Binder variants against a SpoIIAA-like protein

The target is a SpoIIAA-like protein from Maricaulis.

Target sequence: MTVRVDLIDGGSVIEIRASGQATRREAGWATERARELSQDQAVRAILADCRDAERQNSAKLSAEIIENFVYALERPLPTAYIIPQVWDNTYQASVRNEINELPEQARFFTDRDEALSWLAVAQTA

Starting binder: SSNLSPKQIVKAQDAFVERNRAKIDPKLARSFYYRINAIAWQYYPDDADEDADDNDDLNDEDKAEIRRRLNDAFDEFLRKYEAIEAAQ

Here is the predicted structure of the unmutated complex.
Amino acid sequence: MTVRVDLIDGGSVIEIRASGQATRREAGWATERARELSQDQAVRAILADCRDAERQNSAKLSAEIIENFVYALERPLPTAYIIPQVWDNTYQASVRNEINELPEQARFFTDRDEALSWLAVAQTA
Amino acid sequence: SSNLSPKQIVKAQDAFVERNRAKIDPKLARSFYYRINAIAWQYYPDDADEDADDNDDLNDEDKAEIRRRLNDAFDEFLRKYEAIEAAQ
């Protein structure tokens, strides 16, 4: 039980907050919950704050979770991923190498304020 | 009437998509594929490659819930697929 999905910014942003060891089970739940919330047209952006998450055993699993999330949502909302603090540069590069395709509306960040600033600009609906 | 297992439902849903792929919006097909993955992930072990299929500890209630969610996802997909086709 290490993933939460909430609405922030007056209901316009879906916030996913992950901590500890994320699993496919929890990722699947978060994806479906985010998809449900994204049906509200007042929702304009997604923030995935994973700074406190532990590193997965394999970069392939991390890449699968990211790809599944961004493509399962039918509505293409700007999505800022704040990557786990424990990801060193080598692991991050491995995750990026395992991603087949990342859509233009999804971006990686290390800093929450930068992610929120980008989302404020990217919200075009 | 016998109930299909969750894997049999996914197989049938995938077969429909493949049979009709030329008529389905590719973005809709992709989002549906990843959505049923997200549903299935909630009920199957993370350590499973393909061998978790029948060694699961899922009780009948959980299996019924995953079947329901997969069917709901397919119904939503069909409504969108049919709406696009009708507009053409």

All structures and outcomes here are computed predictions, and none has been measured in an experiment.

What happens when the starting binder takes Q42H and D46N?

Result: The variant scores far below the start. In the starting binder, Gln42 lies against target Gly28 and Trp29, while Asp46, in a loop, hydrogen-bonds to the backbone of target Arg24. The variant cannot be placed reliably on the target, so its contacts are unknown.

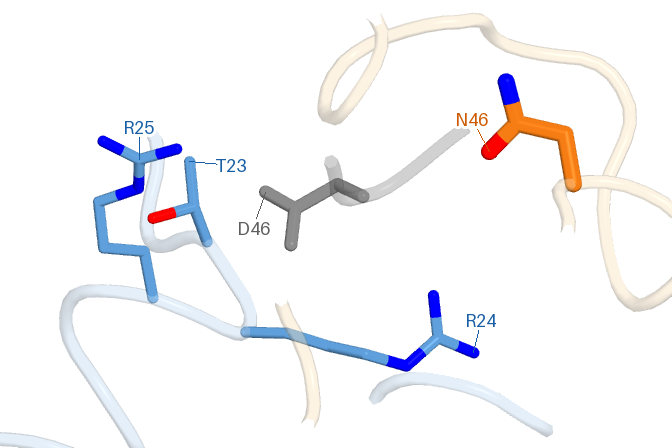
D46N near target Thr23, Arg24 and Arg25, overlaid on the earlier pose, with the old side chain gray, the new one orange and target residues blue. Throughout, dashed lines are the polar contacts of just the one model drawn; the text counts only contacts that most of the models share.

How do S31P and A38S, both in the binder's second helix, fare?

Result: This pair scores about level with the start and is not kept. Binder Pro31 rests on target Glu74, which serine only grazed. Binder Ser38 keeps alanine's contacts with target Gly28 and Thr31, reaches Glu32 and hydrogen-bonds to Asn68. Another small side chain seems to fit here.

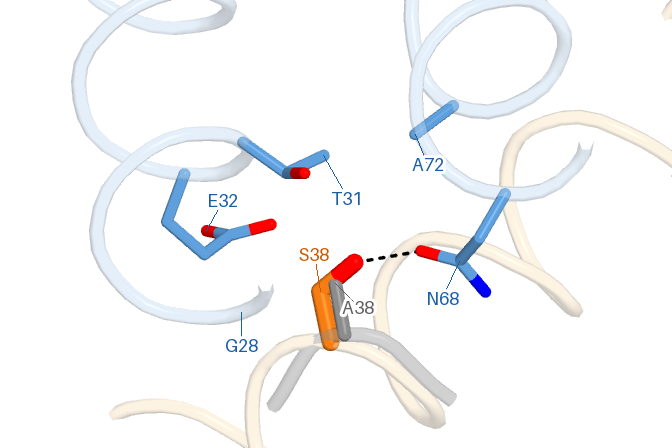
A38S among target Gly28, Thr31, Glu32 and Asn68.

What comes of R30L with I39K?

Result: It scores far below the start. Beforehand, binder Arg30 lies on target Tyr71 and forms a salt bridge with Glu101, and binder Ile39 rests against target Glu32. Lysine might seem a natural partner for that glutamate, but the variant has no dependable pose in which to check.

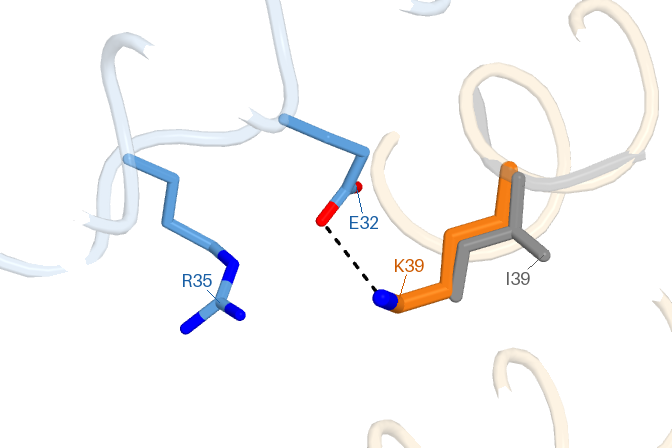
I39K beside target Glu32 and Arg35.

What if the edits are N37G and D46H?

Result: The variant scores below the start, and its placement is uncertain. Binder Asn37 only brushed target Asn68, whereas binder Asp46 sat against target Thr23 and Arg24. Glycine may loosen the helix, or histidine may be a poor substitute for an acid near arginine.

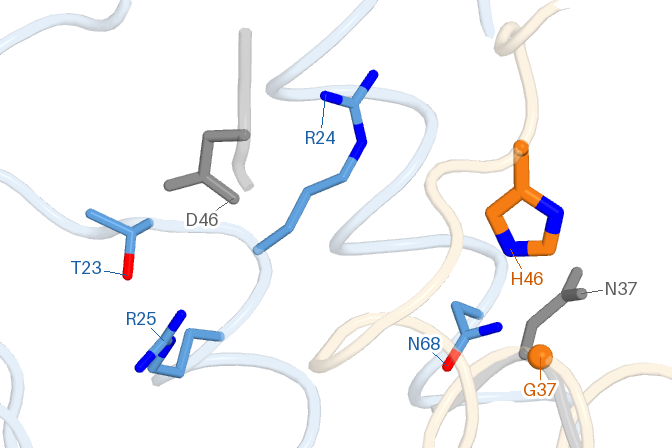
D46H and N37G on the earlier pose, with target Thr23, Arg24, Arg25 and Asn68.

Where do S31N and Y34F leave the binder?

Result: It scores about the same as the start, which stays in place. Binder Asn31 hydrogen-bonds to the backbone of target Tyr71, Ala72 and Leu73. Binder Phe34 covers target Asn68, Tyr71 and Ala72 as tyrosine did, and adds Glu67, suggesting that the ring matters more than its hydroxyl. Binder Arg35 loses its salt bridge to target Glu32, which may offset the gains.

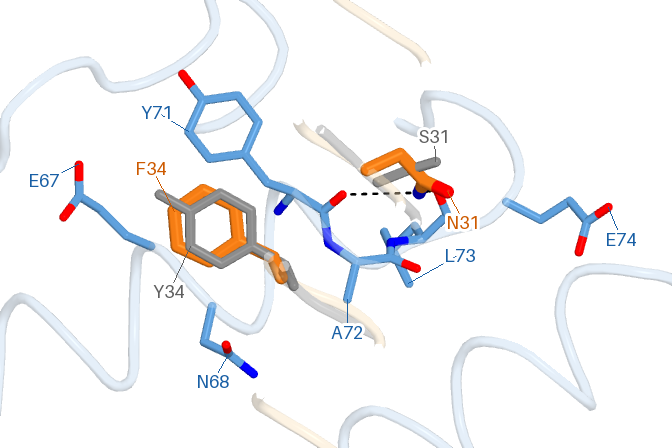
Y34F and S31N with target Glu67, Asn68 and Tyr71 through Glu74.

How does R30I with D46A compare?

Result: This variant scores below the start and has no trustworthy pose. The edits remove the binder's positive charge paired with target Glu101 and its negative charge near target Arg24. Their effects cannot be separated.

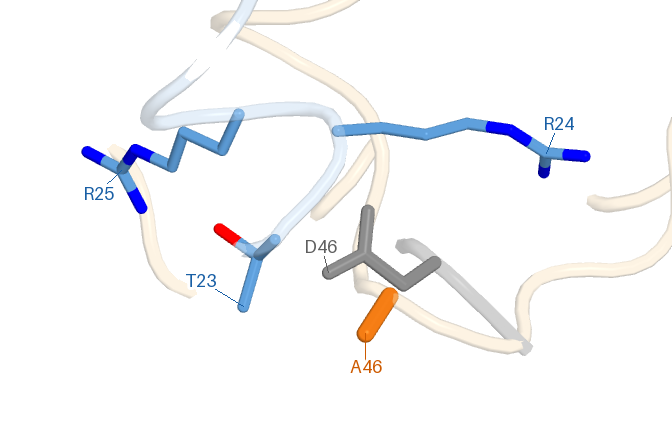
D46A next to target Thr23, Arg24 and Arg25.

What do S31V and N37H do?

Result: Together they score below the start. Binder Ser31 only skimmed target Tyr71, Ala72 and Glu74, as binder Asn37 did target Asn68, and the new arrangement is uncertain, so contacts do not explain the drop. Valine's modest taste for helices or histidine's bulk could contribute.

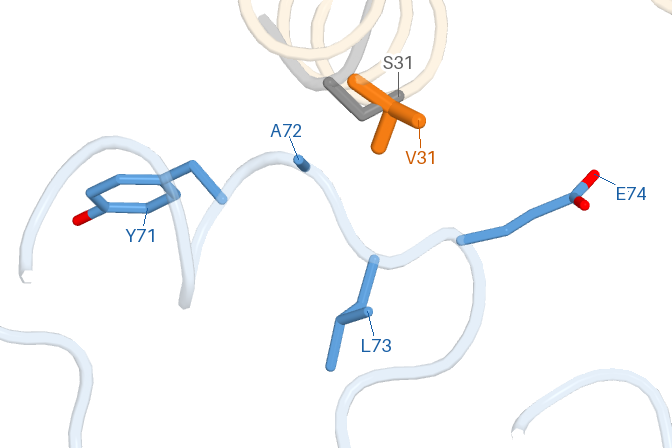
S31V near target Tyr71, Ala72, Leu73 and Glu74.

What follows from W41E and K80R?

Result: The variant scores far below the start, with no reliable placement. Binder Trp41 spanned target Arg24, Ala27, Gly28, Glu64, Ile65 and Asn68, a broad patch that a smaller, charged glutamate is unlikely to cover. That seems the likelier cause, since K80R keeps the positive charge that paired with target Glu74.

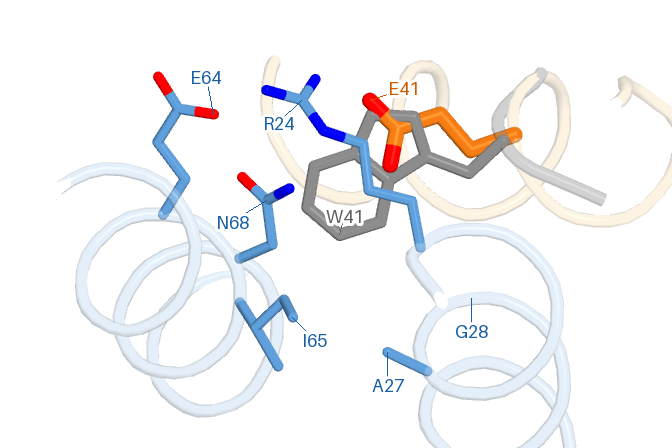
W41E amid target Arg24, Ala27, Gly28, Glu64, Ile65 and Asn68.

How does the binder respond to N37E and Y81Q?

Result: It scores above the start and becomes the best design so far, carrying both edits forward. Binder Glu37 hydrogen-bonds to target Asn68, which the shorter asparagine hardly reached. Binder position 81 has no lasting target contact before or after. The new bond is a plausible reason, though neither edit is tested alone.

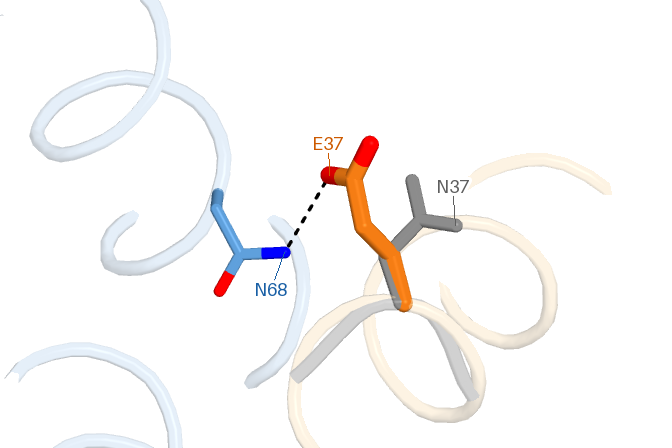
N37E beside target Asn68.

What happens on adding S31D and Q42G?

Result: The variant scores far below the best design so far. Binder Gly42 only grazes target Arg25 and Trp29, giving up glutamine's close fit against Gly28 and Trp29. Binder Asp31 remains peripheral but brings an acid near target Glu74, and binder Glu37 loses its bond to target Asn68. Lost packing, a more flexible helix and charge repulsion could all play a part.

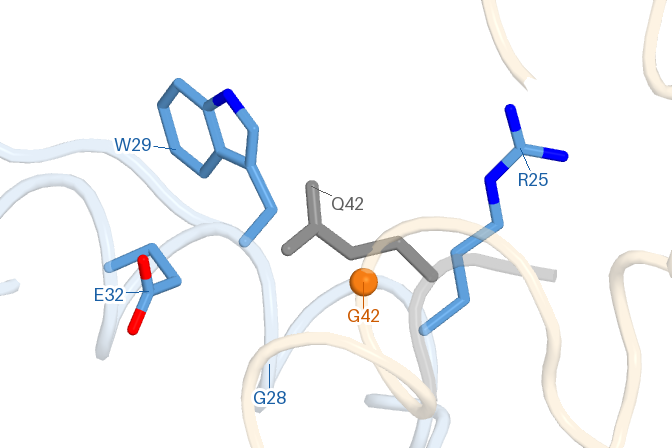
Q42G with target Arg25, Gly28, Trp29 and Glu32.

What about Y34K with Q42W?

Result: These edits score far below the best design so far. Binder Lys34 hydrogen-bonds to target Asn68 and still meets Tyr71, but leaves Ala72. Binder Trp42 lies on target Trp29 and Glu32, losing Gly28 and the backbone hydrogen bond to Arg25. New salt bridges elsewhere, including binder Asp46 to target Arg24, apparently cannot make up for the altered fit.

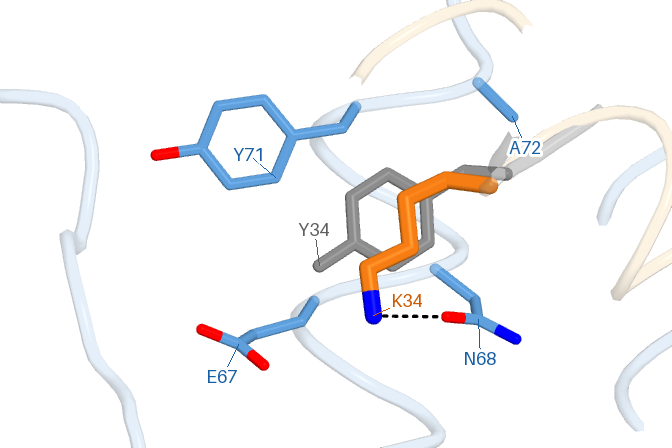
Y34K facing target Glu67, Asn68, Tyr71 and Ala72.

How do I39V and D47L turn out?

Result: They score below the best design so far. Binder Val39 touches target Glu32 as isoleucine did, and binder Leu47 brushes target Arg24, where aspartate had no lasting contact. These small differences do not clearly account for the decline.

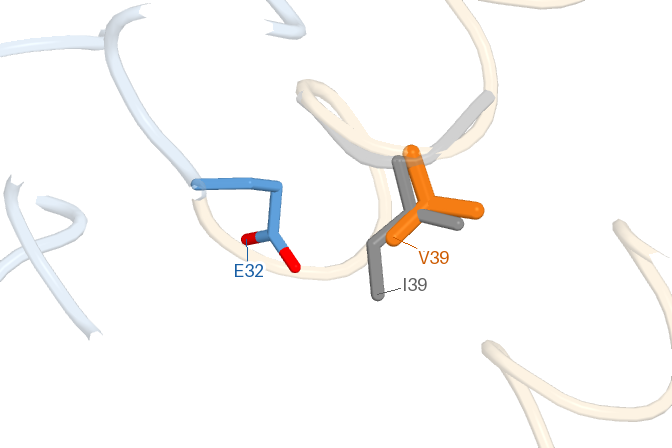
I39V next to target Glu32.

What is the effect of two binder loop edits, D47N and D57I?

Result: The variant scores above the best design so far and replaces it. Neither position holds a steady contact with the target before or after, although binder Arg35 now also nestles against target Glu32. Removing two negative charges might alter the loop or ease long-range repulsion, but the contacts leave the cause open.

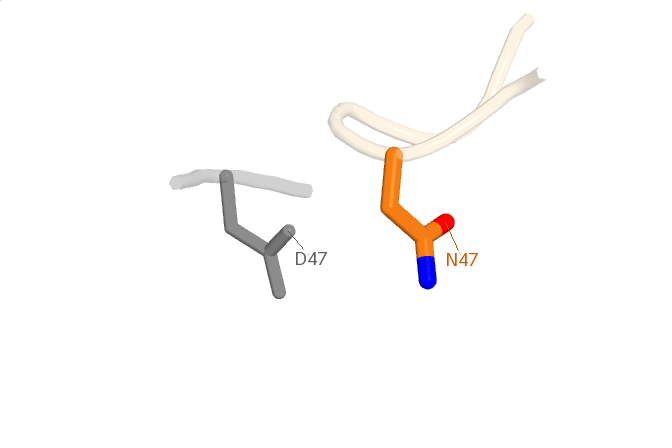
D47N, with the old binder overlaid on the new pose and no target residue close enough to draw.

Where does the design land with Y34V and E76V?

Result: It scores far below the best design so far. Binder Val34 still touches target Asn68, Tyr71 and Ala72, but lacks the ring and the backbone hydrogen bond to Asn68. In the binder's third helix, position 76 loses its salt bridge to target Arg35, and Lys80 loses its own to target Glu74. Both the smaller packing surface and the missing charge pairs may matter.

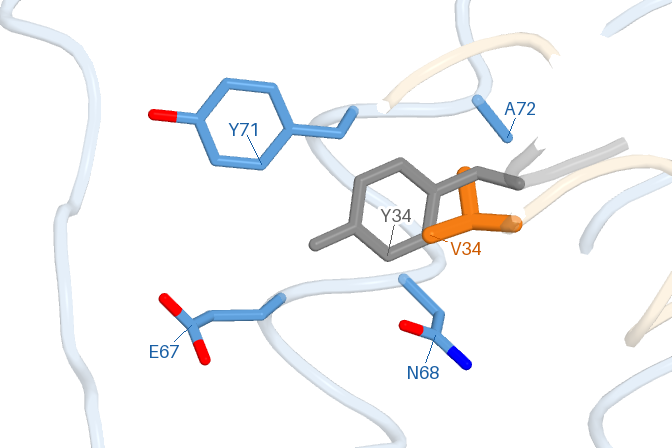
Y34V among target Glu67, Asn68, Tyr71 and Ala72.

What do Q42I and K80Y bring?

Result: This combination scores below the best design so far. Binder Ile42 stays against target Gly28 and Trp29, but cannot make the hydrogen bond that glutamine now donates to the Gly28 backbone. Binder Tyr80 bonds to the backbone of target Glu74, giving up lysine's salt bridge to that residue and its hydrogen bond to target Gln39. Packing may not be enough when these polar partners go.

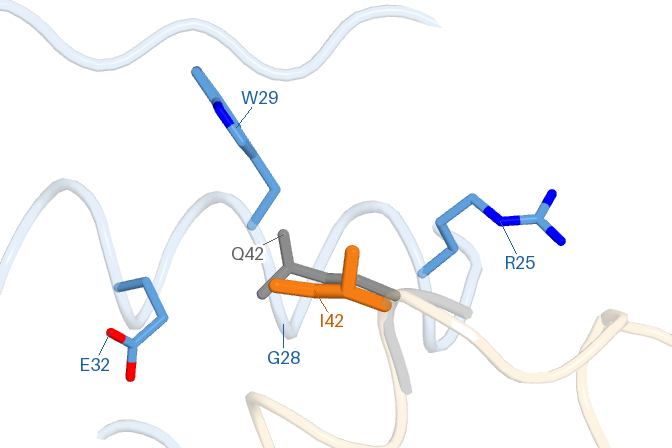
Q42I beside target Arg25, Gly28, Trp29 and Glu32.

How does R35Y with W41D fare?

Result: The variant scores far below the best design so far. Binder Asp41 touches only target Arg24, leaving Ala27, Gly28, Ile65 and Asn68. Binder Tyr35 keeps arginine's neighbours but loses the salt bridge to target Glu32. Binder Tyr34 and Glu37 also lose their hydrogen bonds to target Asn68. As with W41E, this suggests that tryptophan is an anchor, though a second edit again clouds the case.

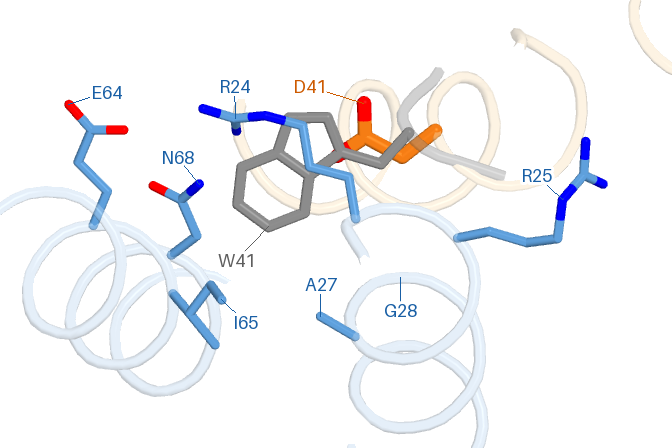
W41D with target Arg24, Ala27, Gly28, Ile65 and Asn68.

What happens with R30L and I66L?

Result: The pair scores above the best design so far, and both edits are kept. Binder Leu30 rests on target Tyr71, a suitable partner for a nonpolar side chain, without arginine's salt bridge to Glu101. Binder position 66 makes no lasting target contact either way. Meanwhile binder Tyr34 gains a hydrogen bond to target Glu67, and binder Asp46 one to the backbone of target Arg24, so the binder may sit more snugly. This points to I39K as the likelier problem in the earlier R30L variant, although the backgrounds differ.

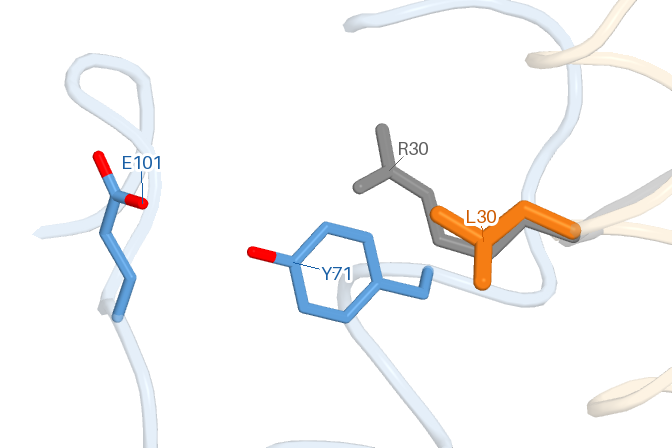
R30L with target Tyr71 and Glu101.

This last variant is the best overall and scores far above the start, with a confidently predicted interface. It carries R30L, N37E, D47N, D57I, I66L and Y81Q.

Final binder: SSNLSPKQIVKAQDAFVERNRAKIDPKLALSFYYRIEAIAWQYYPDNADEDADDNDILNDEDKAELRRRLNDAFDEFLRKQEAIEAAQ

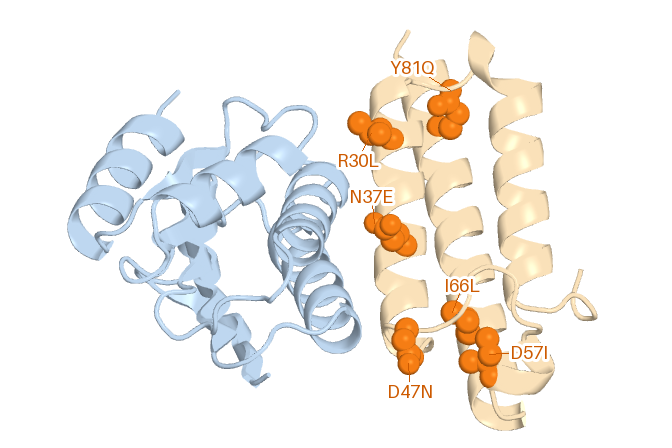
The whole final complex, with the target pale blue, the binder pale orange and side chains that differ from the start as orange spheres.

The predictions favor a binder whose second helix presents two aromatic side chains: Trp41 across target Arg24, Ala27, Gly28, Ile65 and Asn68, and tyrosine or perhaps phenylalanine at position 34 over target Asn68, Tyr71 and Ala72. On the same helix they favor Gln42 against target Gly28 and Trp29, a small residue at 38, Glu37 reaching target Asn68, and Arg35 and Ile39 beside target Glu32. Leucine suits binder position 30, where the salt bridge appears dispensable. At the edges, the best design keeps Asp46 by target Arg24, Glu76 paired with target Arg35 and Lys80 paired with target Glu74.

In the binder, the predictions argue against acids at 41, lysine or valine at 34 or 39, and replacing Gln42 or Asp46. Extra hydrogen bonds or salt bridges do not by themselves ensure better predicted binding, and edits away from the interface can matter too. Because every variant changes two residues, each preference for a single position remains an inference.